# Fitting a minibinder to a mixed polar and nonpolar site on a family 18 glycosyl hydrolase

The site considered here sets nonpolar helical side chains among acids, bases and exposed backbone groups. A binder must cover the nonpolar surface without leaving polar groups stripped of water and unpaired. The target is a family 18 glycosyl hydrolase from an unclassified Candidatus Frackibacter, possibly a single domain of it, and the binder is a 91-residue miniprotein. All structures and binding effects described here are computed, not measured.

Target sequence: MGYDYHWCGGSPGPIAPIYWLEDVIKYSLLEIPKEKLILGLPTYGYDWELESNNFAQALSYSEIMKLLSKYDVDYYWDEEAATSYFKYQSVEEEHIVWFENLKSIKKKLDLIRKYELGGVVFWRLGLEDERIWTEIEKGL

Starting binder sequence: MKIVRVEGLSVVVDSEEDVDVEVKKLSENEYQSTFKYKGEARILILSSNAKRKLLSVEVNGAPAYISKEDDGTFYFSFNGKSPVTVTARVQ

The binder presents several strands to the target helix that carries Tyr61, Met65, Lys66, Leu68 and Ser69. It also reaches a neighbouring region around the target's Leu102, Lys106 and Arg131. Each design is made from the baseline, the best design so far, and compared with it. Substitutions are always in the binder, and the residues they contact belong to the target.

## The helix face and its borders

The first design, E17D, shortens a loop glutamate that has no steady contact with the target. The predicted binding outlook is neutral, and the baseline stays. Asp17 makes no steady contact either, as might be expected when one exposed acid replaces another.

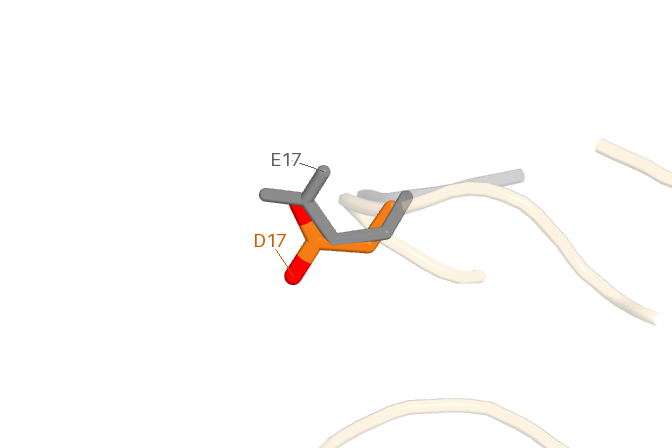
E17D, with no target residue close enough to draw; close-ups show the old side chain in gray, the new one in orange and target residues in blue. Only one of the repeated predictions is pictured each time, with dashes for its possible hydrogen bonds; only those that persist from model to model count as bonds in the text.

In I3E/A41P/L44F, the original Ile3 packs against the target's Leu68, Ala41 grazes Arg131, and Leu44 rests on Met65 and Lys66. If these substitutions are applied, binding is predicted to fall sharply. No reliable pose emerges. A charge beside a leucine, a proline within a strand and a bulky ring against the helix are all plausible causes that this design cannot separate.

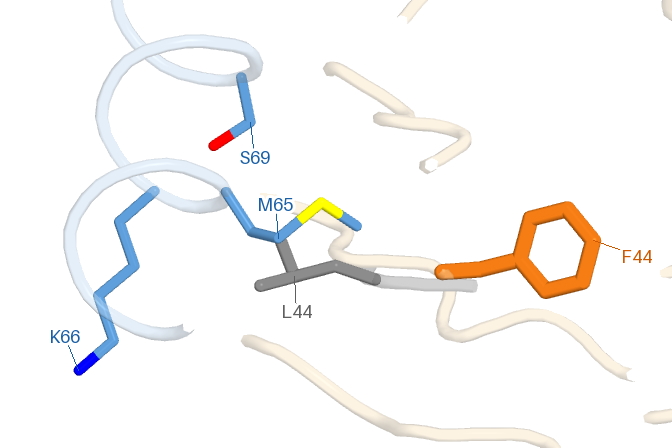
L44F, laid onto the earlier design's pose, near the target's Met65, Lys66 and Ser69.

I3R/D14H/E16L changes Ile3, the partner of the target's Leu68, along with two acids. Asp14 hydrogen bonds to Tyr61 and Asn101, packs against Met65, and holds Arg131 through a salt bridge and a backbone hydrogen bond. Glu16 lies against Leu102 and Lys103 and pairs with Lys106. Once these substitutions are made, the modelled interaction is severely undermined, with no dependable placement of the binder. Removing both acids from a region rich in target bases is a likely contributor.

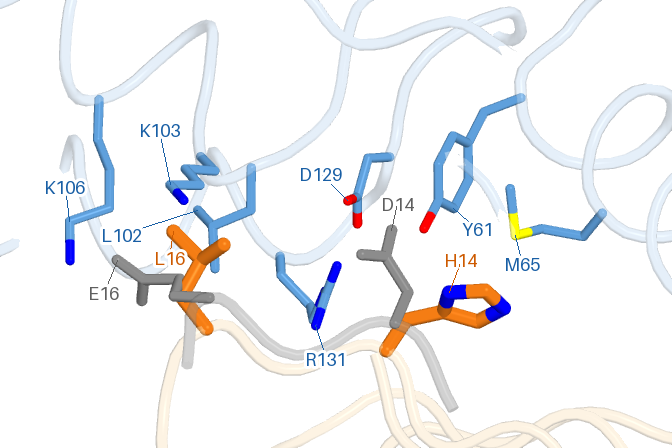
D14H/E16L with the target's Tyr61, Met65, Leu102, Lys103, Lys106, Asp129 and Arg131.

R5K/E69D makes two conservative exchanges. Arg5 hydrogen bonds to the backbone of the target's Leu68, Ser69 and Tyr71 at the end of the helix, and the binder's Glu69 forms a salt bridge with Lys66. Introducing the pair increases predicted affinity, and this design becomes the baseline. Lys5 keeps the bonds to Ser69 and Tyr71, while Asp69 has no steady partner. The interface thus loses contacts, which leaves the gain unexplained.

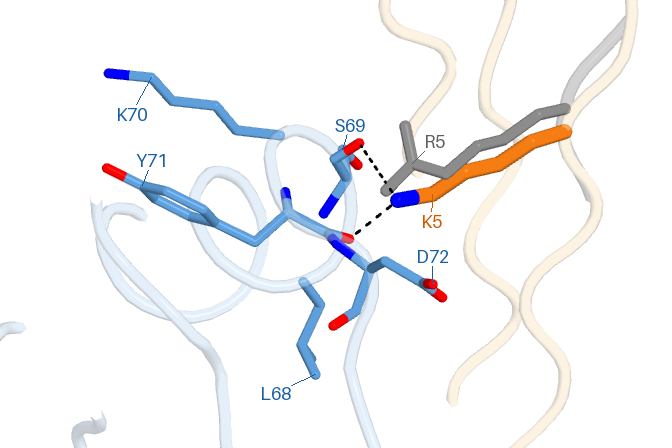
R5K beside the target segment from Leu68 to Asp72.

I3T/E16D/L44F alters Ile3 at the target's Leu68, Glu16 at Leu102, Lys103 and Lys106, and Leu44 at Met65 and Lys66. When it is applied, contact with the target should weaken greatly. The pose becomes unreliable. Threonine offers less nonpolar surface, aspartate may fall short of Lys106, and phenylalanine may crowd the helix, but none is tested alone.

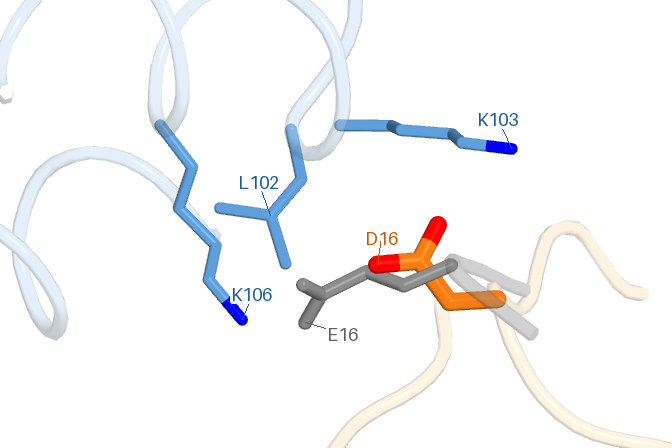
E16D near the target's Leu102, Lys103 and Lys106.

## The surface around the target's Arg131

R42Y/L46Q/N79Y replaces Arg42, which lies across the target's Tyr61, Met65 and Arg131, together with Leu46 at Ser69 and Asn79 at Arg131. The computed outlook for binding is negative. Tyr42 keeps Tyr61 and Met65 but leaves Arg131, and Gln46 only brushes the helix. Tyr79 packs against Glu130 and Arg131 and hydrogen bonds to Asp129 and the Glu130 backbone. Elsewhere, the binder's Val12 loses Met65 and its Lys5 loses Tyr71, so the new bonds may come at the cost of a looser fit on the helix.

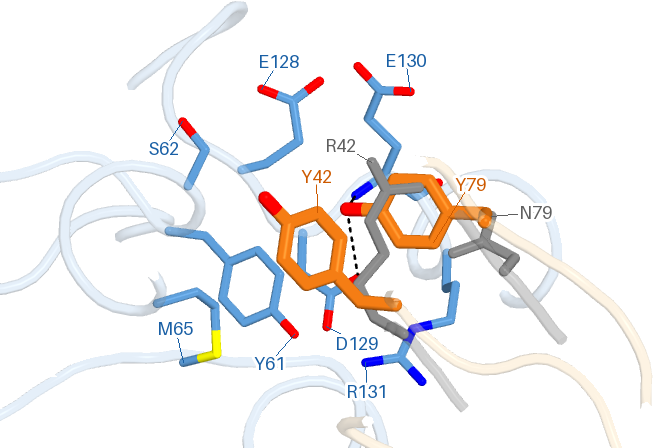
R42Y/N79Y with the target's Tyr61, Met65, Asp129, Glu130 and Arg131.

D14S changes only the aspartate that links the target's Tyr61, Met65, Asn101 and Arg131, and that also sits near the like charge of Asp129. If it is applied, predicted binding drops steeply, and no trustworthy pose remains. Serine is shorter and uncharged, so it probably cannot serve both hydrogen-bond partners, and it cannot form the salt bridge. These interactions appear to outweigh any repulsion from Asp129.

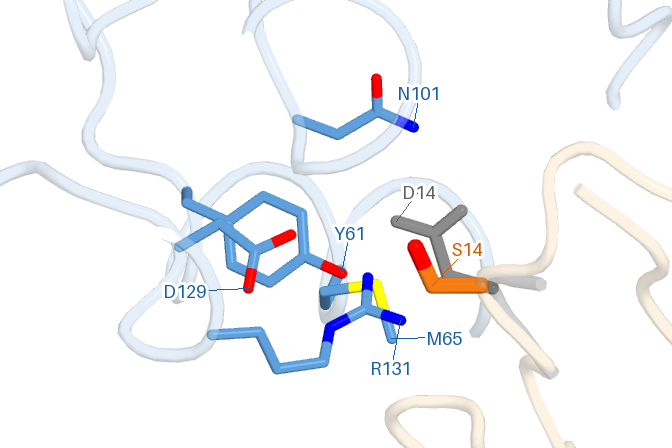
D14S, laid onto the earlier design's pose, among the target's Tyr61, Met65, Asn101, Asp129 and Arg131.

E16R/A41I reverses the charge of the glutamate paired with the target's Lys106 and enlarges the alanine that skims Arg131. Once both substitutions are made, the predicted interaction is greatly weakened, and the binder finds no settled position. Arg16 would face Lys103 and Lys106, making repulsion a reasonable inference, although Ile41 may also contribute.

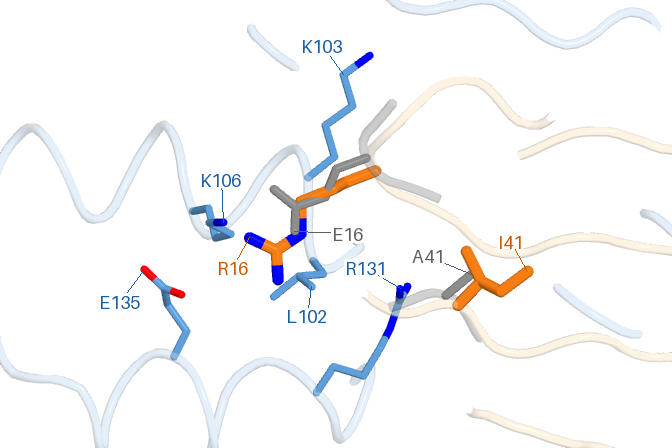
E16R/A41I, laid onto the earlier design's pose, near the target's Leu102, Lys103, Lys106 and Arg131.

S10D/D14S/E16Q involves Ser10, which touches the target's Ser69 and hydrogen bonds to its backbone, and the two acids that pair with Arg131 and Lys106. Introducing these substitutions greatly decreases predicted affinity and leaves the pose undefined. D14S alone has the same effect, so the design says little about the other two positions.

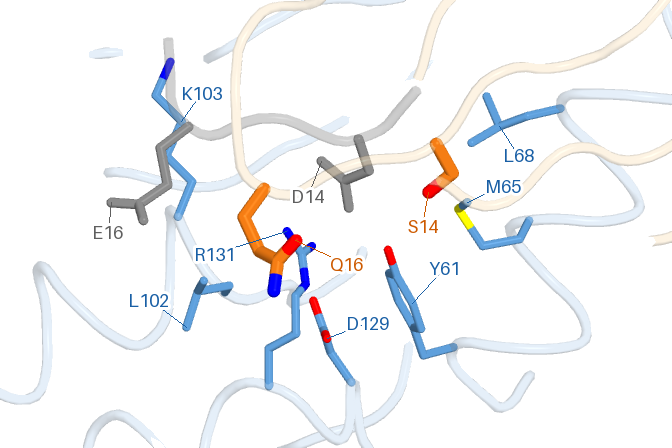
D14S/E16Q, laid onto the earlier design's pose, with the target's Tyr61, Met65, Leu102, Lys103 and Arg131.

E40L replaces a strand glutamate that makes only glancing contact with the target's Arg131. When it is applied, contact with the target should strengthen, and the design becomes the baseline. Leu40 packs against Arg131 and Thr134 and gains a backbone hydrogen bond to Arg131. The binder's Asp69 also comes to rest on Lys66, while its Ser10 loses packing against Ser69. Although an acid might seem the natural neighbour for arginine, covering the nonpolar parts of Arg131 and Thr134 appears more useful here.

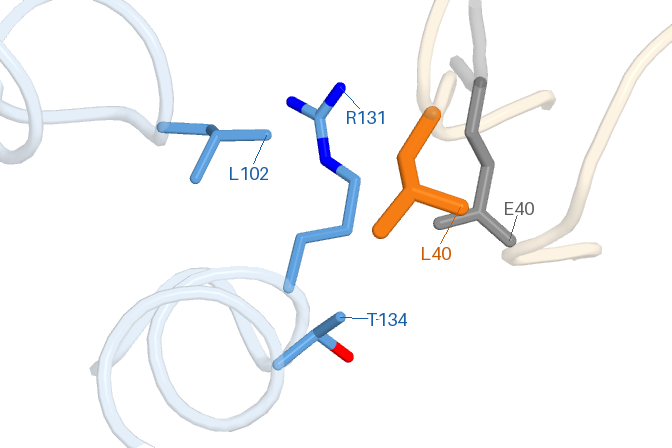
E40L with the target's Leu102, Arg131 and Thr134.

R42F/K81S exchanges the arginine spanning the target's Tyr61, Met65 and Arg131, plus a loop lysine with no steady contact. The predicted outlook is unfavorable. Phe42 only grazes Arg131, and Ser81 remains unengaged. The binder's Ile43 picks up Tyr61 and Arg131, but Val12 and Asp14 lose Met65 and Leu40 loses its backbone bond. This suggests a shift in how the sheet sits, which cannot be assigned to either substitution alone.

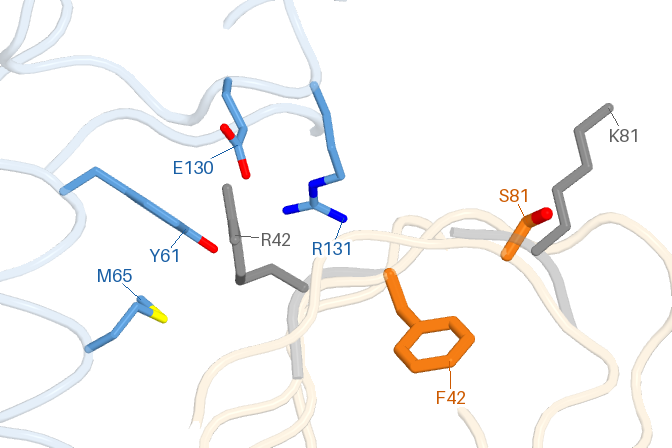
R42F/K81S, with the target's Tyr61, Met65, Glu130 and Arg131 drawn.

## The end of the helix and the adjoining strands

K5Y/S15D replaces Lys5, which touches the target's Ser69 and bonds to the backbone of Ser69 and Tyr71, and Ser15, which skims Arg131. If the pair is applied, binding is expected to go down sharply. Tyr5 still bonds to the backbone, now at Leu68 and Tyr71, and packs against Tyr71 and Asp72. Asp15 remains marginal, and the binder's Asp14 loses packing against Asn101. These modest changes do not account for so large a loss. Removing a positive charge near Asp72 and placing a third acid between the binder's Asp14 and Glu16 are both possible causes.

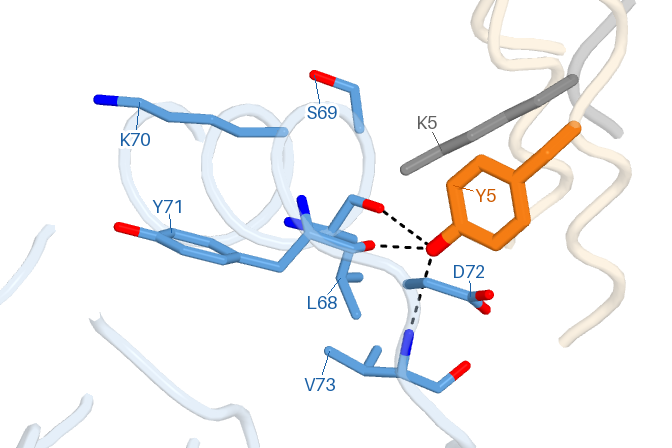
K5Y beside the target segment from Leu68 to Val73.

E17D/Y37M/L46R changes two loop residues without steady target contacts and Leu46, which packs against the target's Ser69. Once these substitutions are made, the modelled interaction is strengthened, and all three enter the baseline. Arg46 keeps the Ser69 contact, while Asp17 and Met37 stay unengaged. Elsewhere, Lys5 gains a salt bridge to Asp72, Asp14 packs against Arg131 and Leu40 reaches Leu102, although Arg42 leaves Met65 and Asn79 leaves Arg131. The benefit may be an indirect change in seating. E17D was neutral alone, which points toward the other two without distinguishing them.

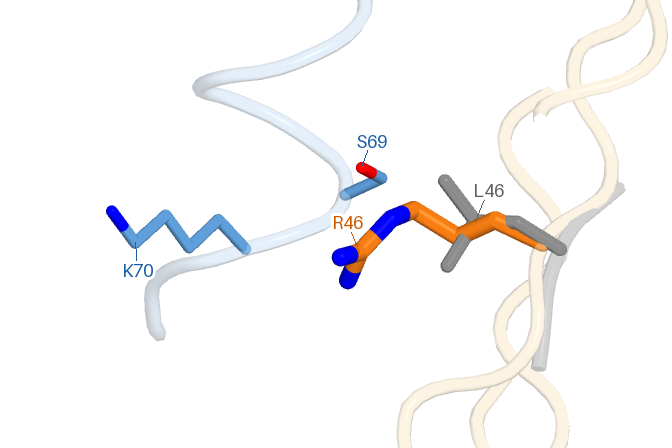
L46R next to the target's Ser69 and Lys70.

## The binder's sheet across the site

A41I/R42F alters Ala41, at the edge of the target's Arg131, and Arg42, which now packs against Tyr61, Glu130 and Arg131 and forms a salt bridge with Glu130. Introducing the pair leaves predicted affinity about unchanged, and the baseline stays. Ile41 remains peripheral, and Phe42 packs against Tyr61, Met65 and Arg131. The binder's Met1 and Glu16 gain packing, while Val12 and Asp14 lose Met65 and the binder's Asp71 loses a salt bridge to Lys66. Gains and losses appear to balance. The tolerance of Ile41 here makes Arg16 the likelier cause of the loss with E16R/A41I.

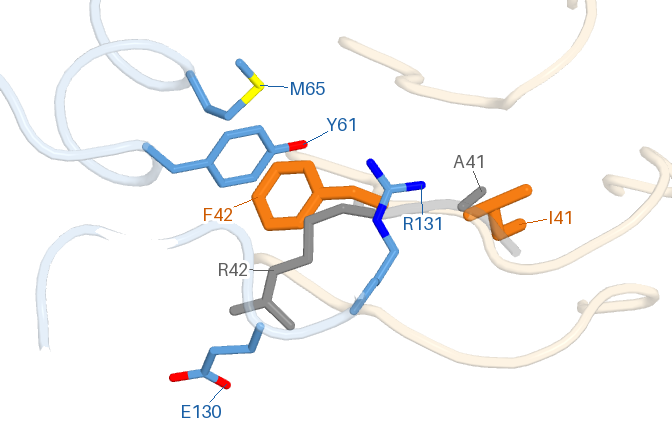
A41I/R42F with the target's Tyr61, Met65, Glu130 and Arg131.

D14K/L44N/Y75F changes Asp14, the partner of the target's Tyr61, Asn101 and Arg131, along with Leu44 on Met65 and Lys66 and the binder's Tyr75 on Lys66. When it is applied, contact should weaken drastically. No credible pose is found. Lysine would bring a positive charge beside Arg131, and asparagine would put a polar group against Met65. The result agrees with D14S but does not isolate positions 44 or 75.

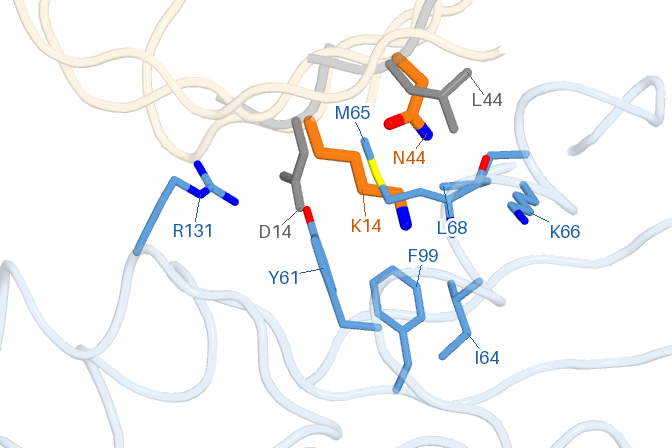
D14K/L44N, laid onto the earlier design's pose, with the target's Tyr61, Met65, Lys66 and Arg131.

I3L/K5Q/L40F replaces Ile3 at the target's Leu68, Lys5 at the Tyr71 backbone and Asp72, and Leu40 at Leu102, Arg131 and Thr134. The computed binding outlook is strongly negative, and the binder's placement is uncertain. Glutamine cannot keep the salt bridge, and the two nonpolar exchanges alter shape at opposite ends of the interface. Any of these could be responsible.

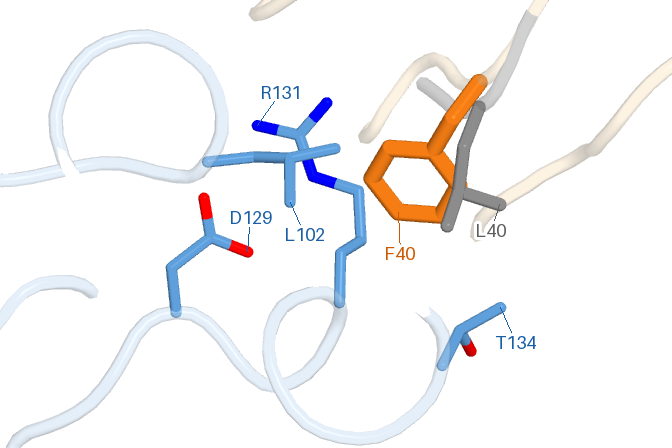
L40F, laid onto the earlier design's pose, near the target's Leu102, Asp129, Arg131 and Thr134.

V12R/I43V changes Val12, which sits on the target's Met65, Leu68 and Ser69, and Ile43, which only brushes Met65. If it is applied, predicted binding goes far down, with no convincing pose. A long, charged arginine probably fits poorly where a small valine meets the helix, although an effect of Val43 on the binder's own fold is not excluded.

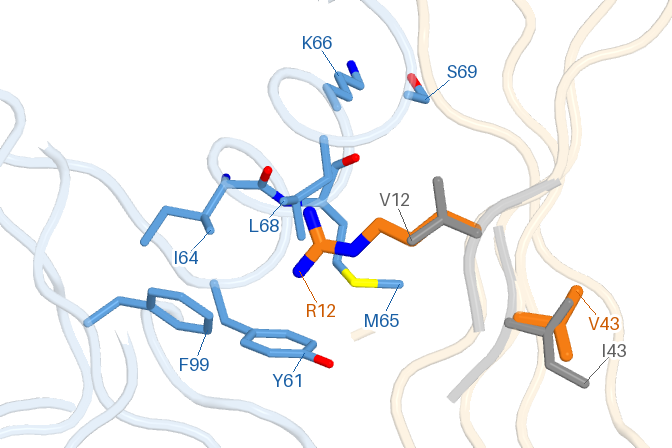
V12R/I43V, laid onto the earlier design's pose, against the target's Tyr61, Met65, Leu68 and Ser69.

L44Y changes only the leucine resting on the target's Met65 and Lys66. Once it is made, the predicted interaction is weakened. Tyr44 packs against Ser62 and Met65 and hydrogen bonds to Ser62, but leaves Lys66. The binder's Val12 and Asp14 lose Met65, and its Asp71 loses the bridge to Lys66, despite new contacts from Met1 and Lys5. The larger ring seems to disturb its neighbours' fit, consistent with the losses in both designs containing L44F.

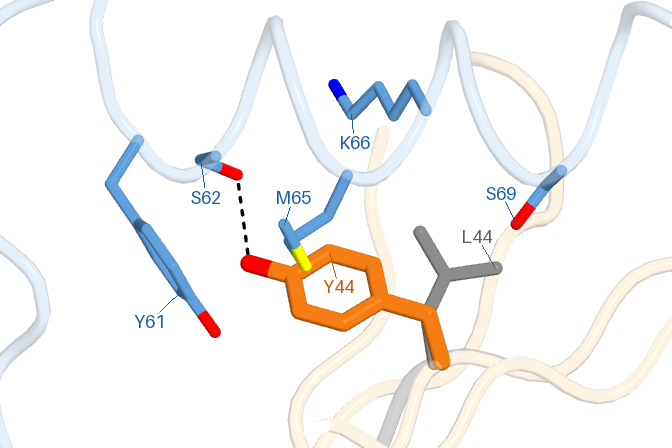
L44Y with the target's Tyr61, Ser62, Met65, Lys66 and Ser69.

## What the site asks of a binder

The best design carries R5K/E17D/Y37M/E40L/L46R/E69D. It is predicted to bind far better than the starting design, and its interface is modelled with confidence.

Final binder sequence: MKIVKVEGLSVVVDSEDDVDVEVKKLSENEYQSTFKMKGLARILIRSSNAKRKLLSVEVNGAPAYISKDDDGTFYFSFNGKSPVTVTARVQ

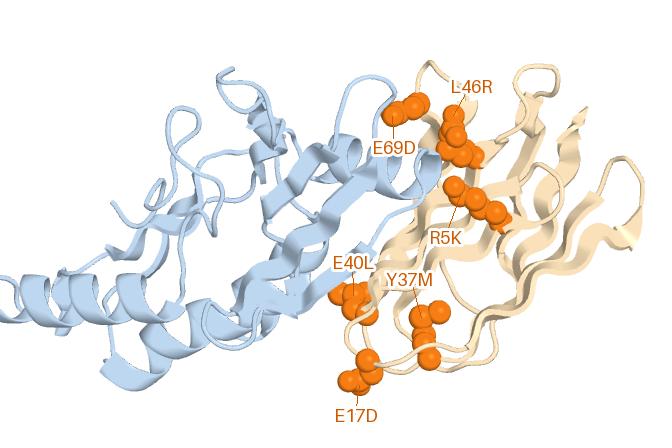
The final complex, with the target in pale blue, the binder in pale orange and side chains that differ from the start as orange spheres.

The predictions favor an aspartate at binder position 14, linking the target's Tyr61, Asn101 and Arg131, and a leucine at position 40, covering Leu102, Arg131 and Thr134. Single substitutions support both choices, as they support leucine over tyrosine at position 44. They also favor keeping compact aliphatic residues at positions 3 and 12 against the target's Met65 and Leu68, though this evidence comes only from combined substitutions.

Around that nonpolar centre, the favored design matches the target's charges. The binder's Lys5 meets Asp72 and the Tyr71 backbone, Glu16 meets Lys106, Arg42 meets Glu130, and Asp69 and Asp71 meet Lys66. Position 42 has some latitude, since phenylalanine is tolerated there in one combination.

The predictions argue against removing the acid at position 14 or placing an aromatic ring at 44. Less directly, they disfavor a positive charge at 16, a charge at 3 or 12, and an uncharged residue at 5. New hydrogen bonds at the margins do not appear to repay a looser fit over the target's Met65.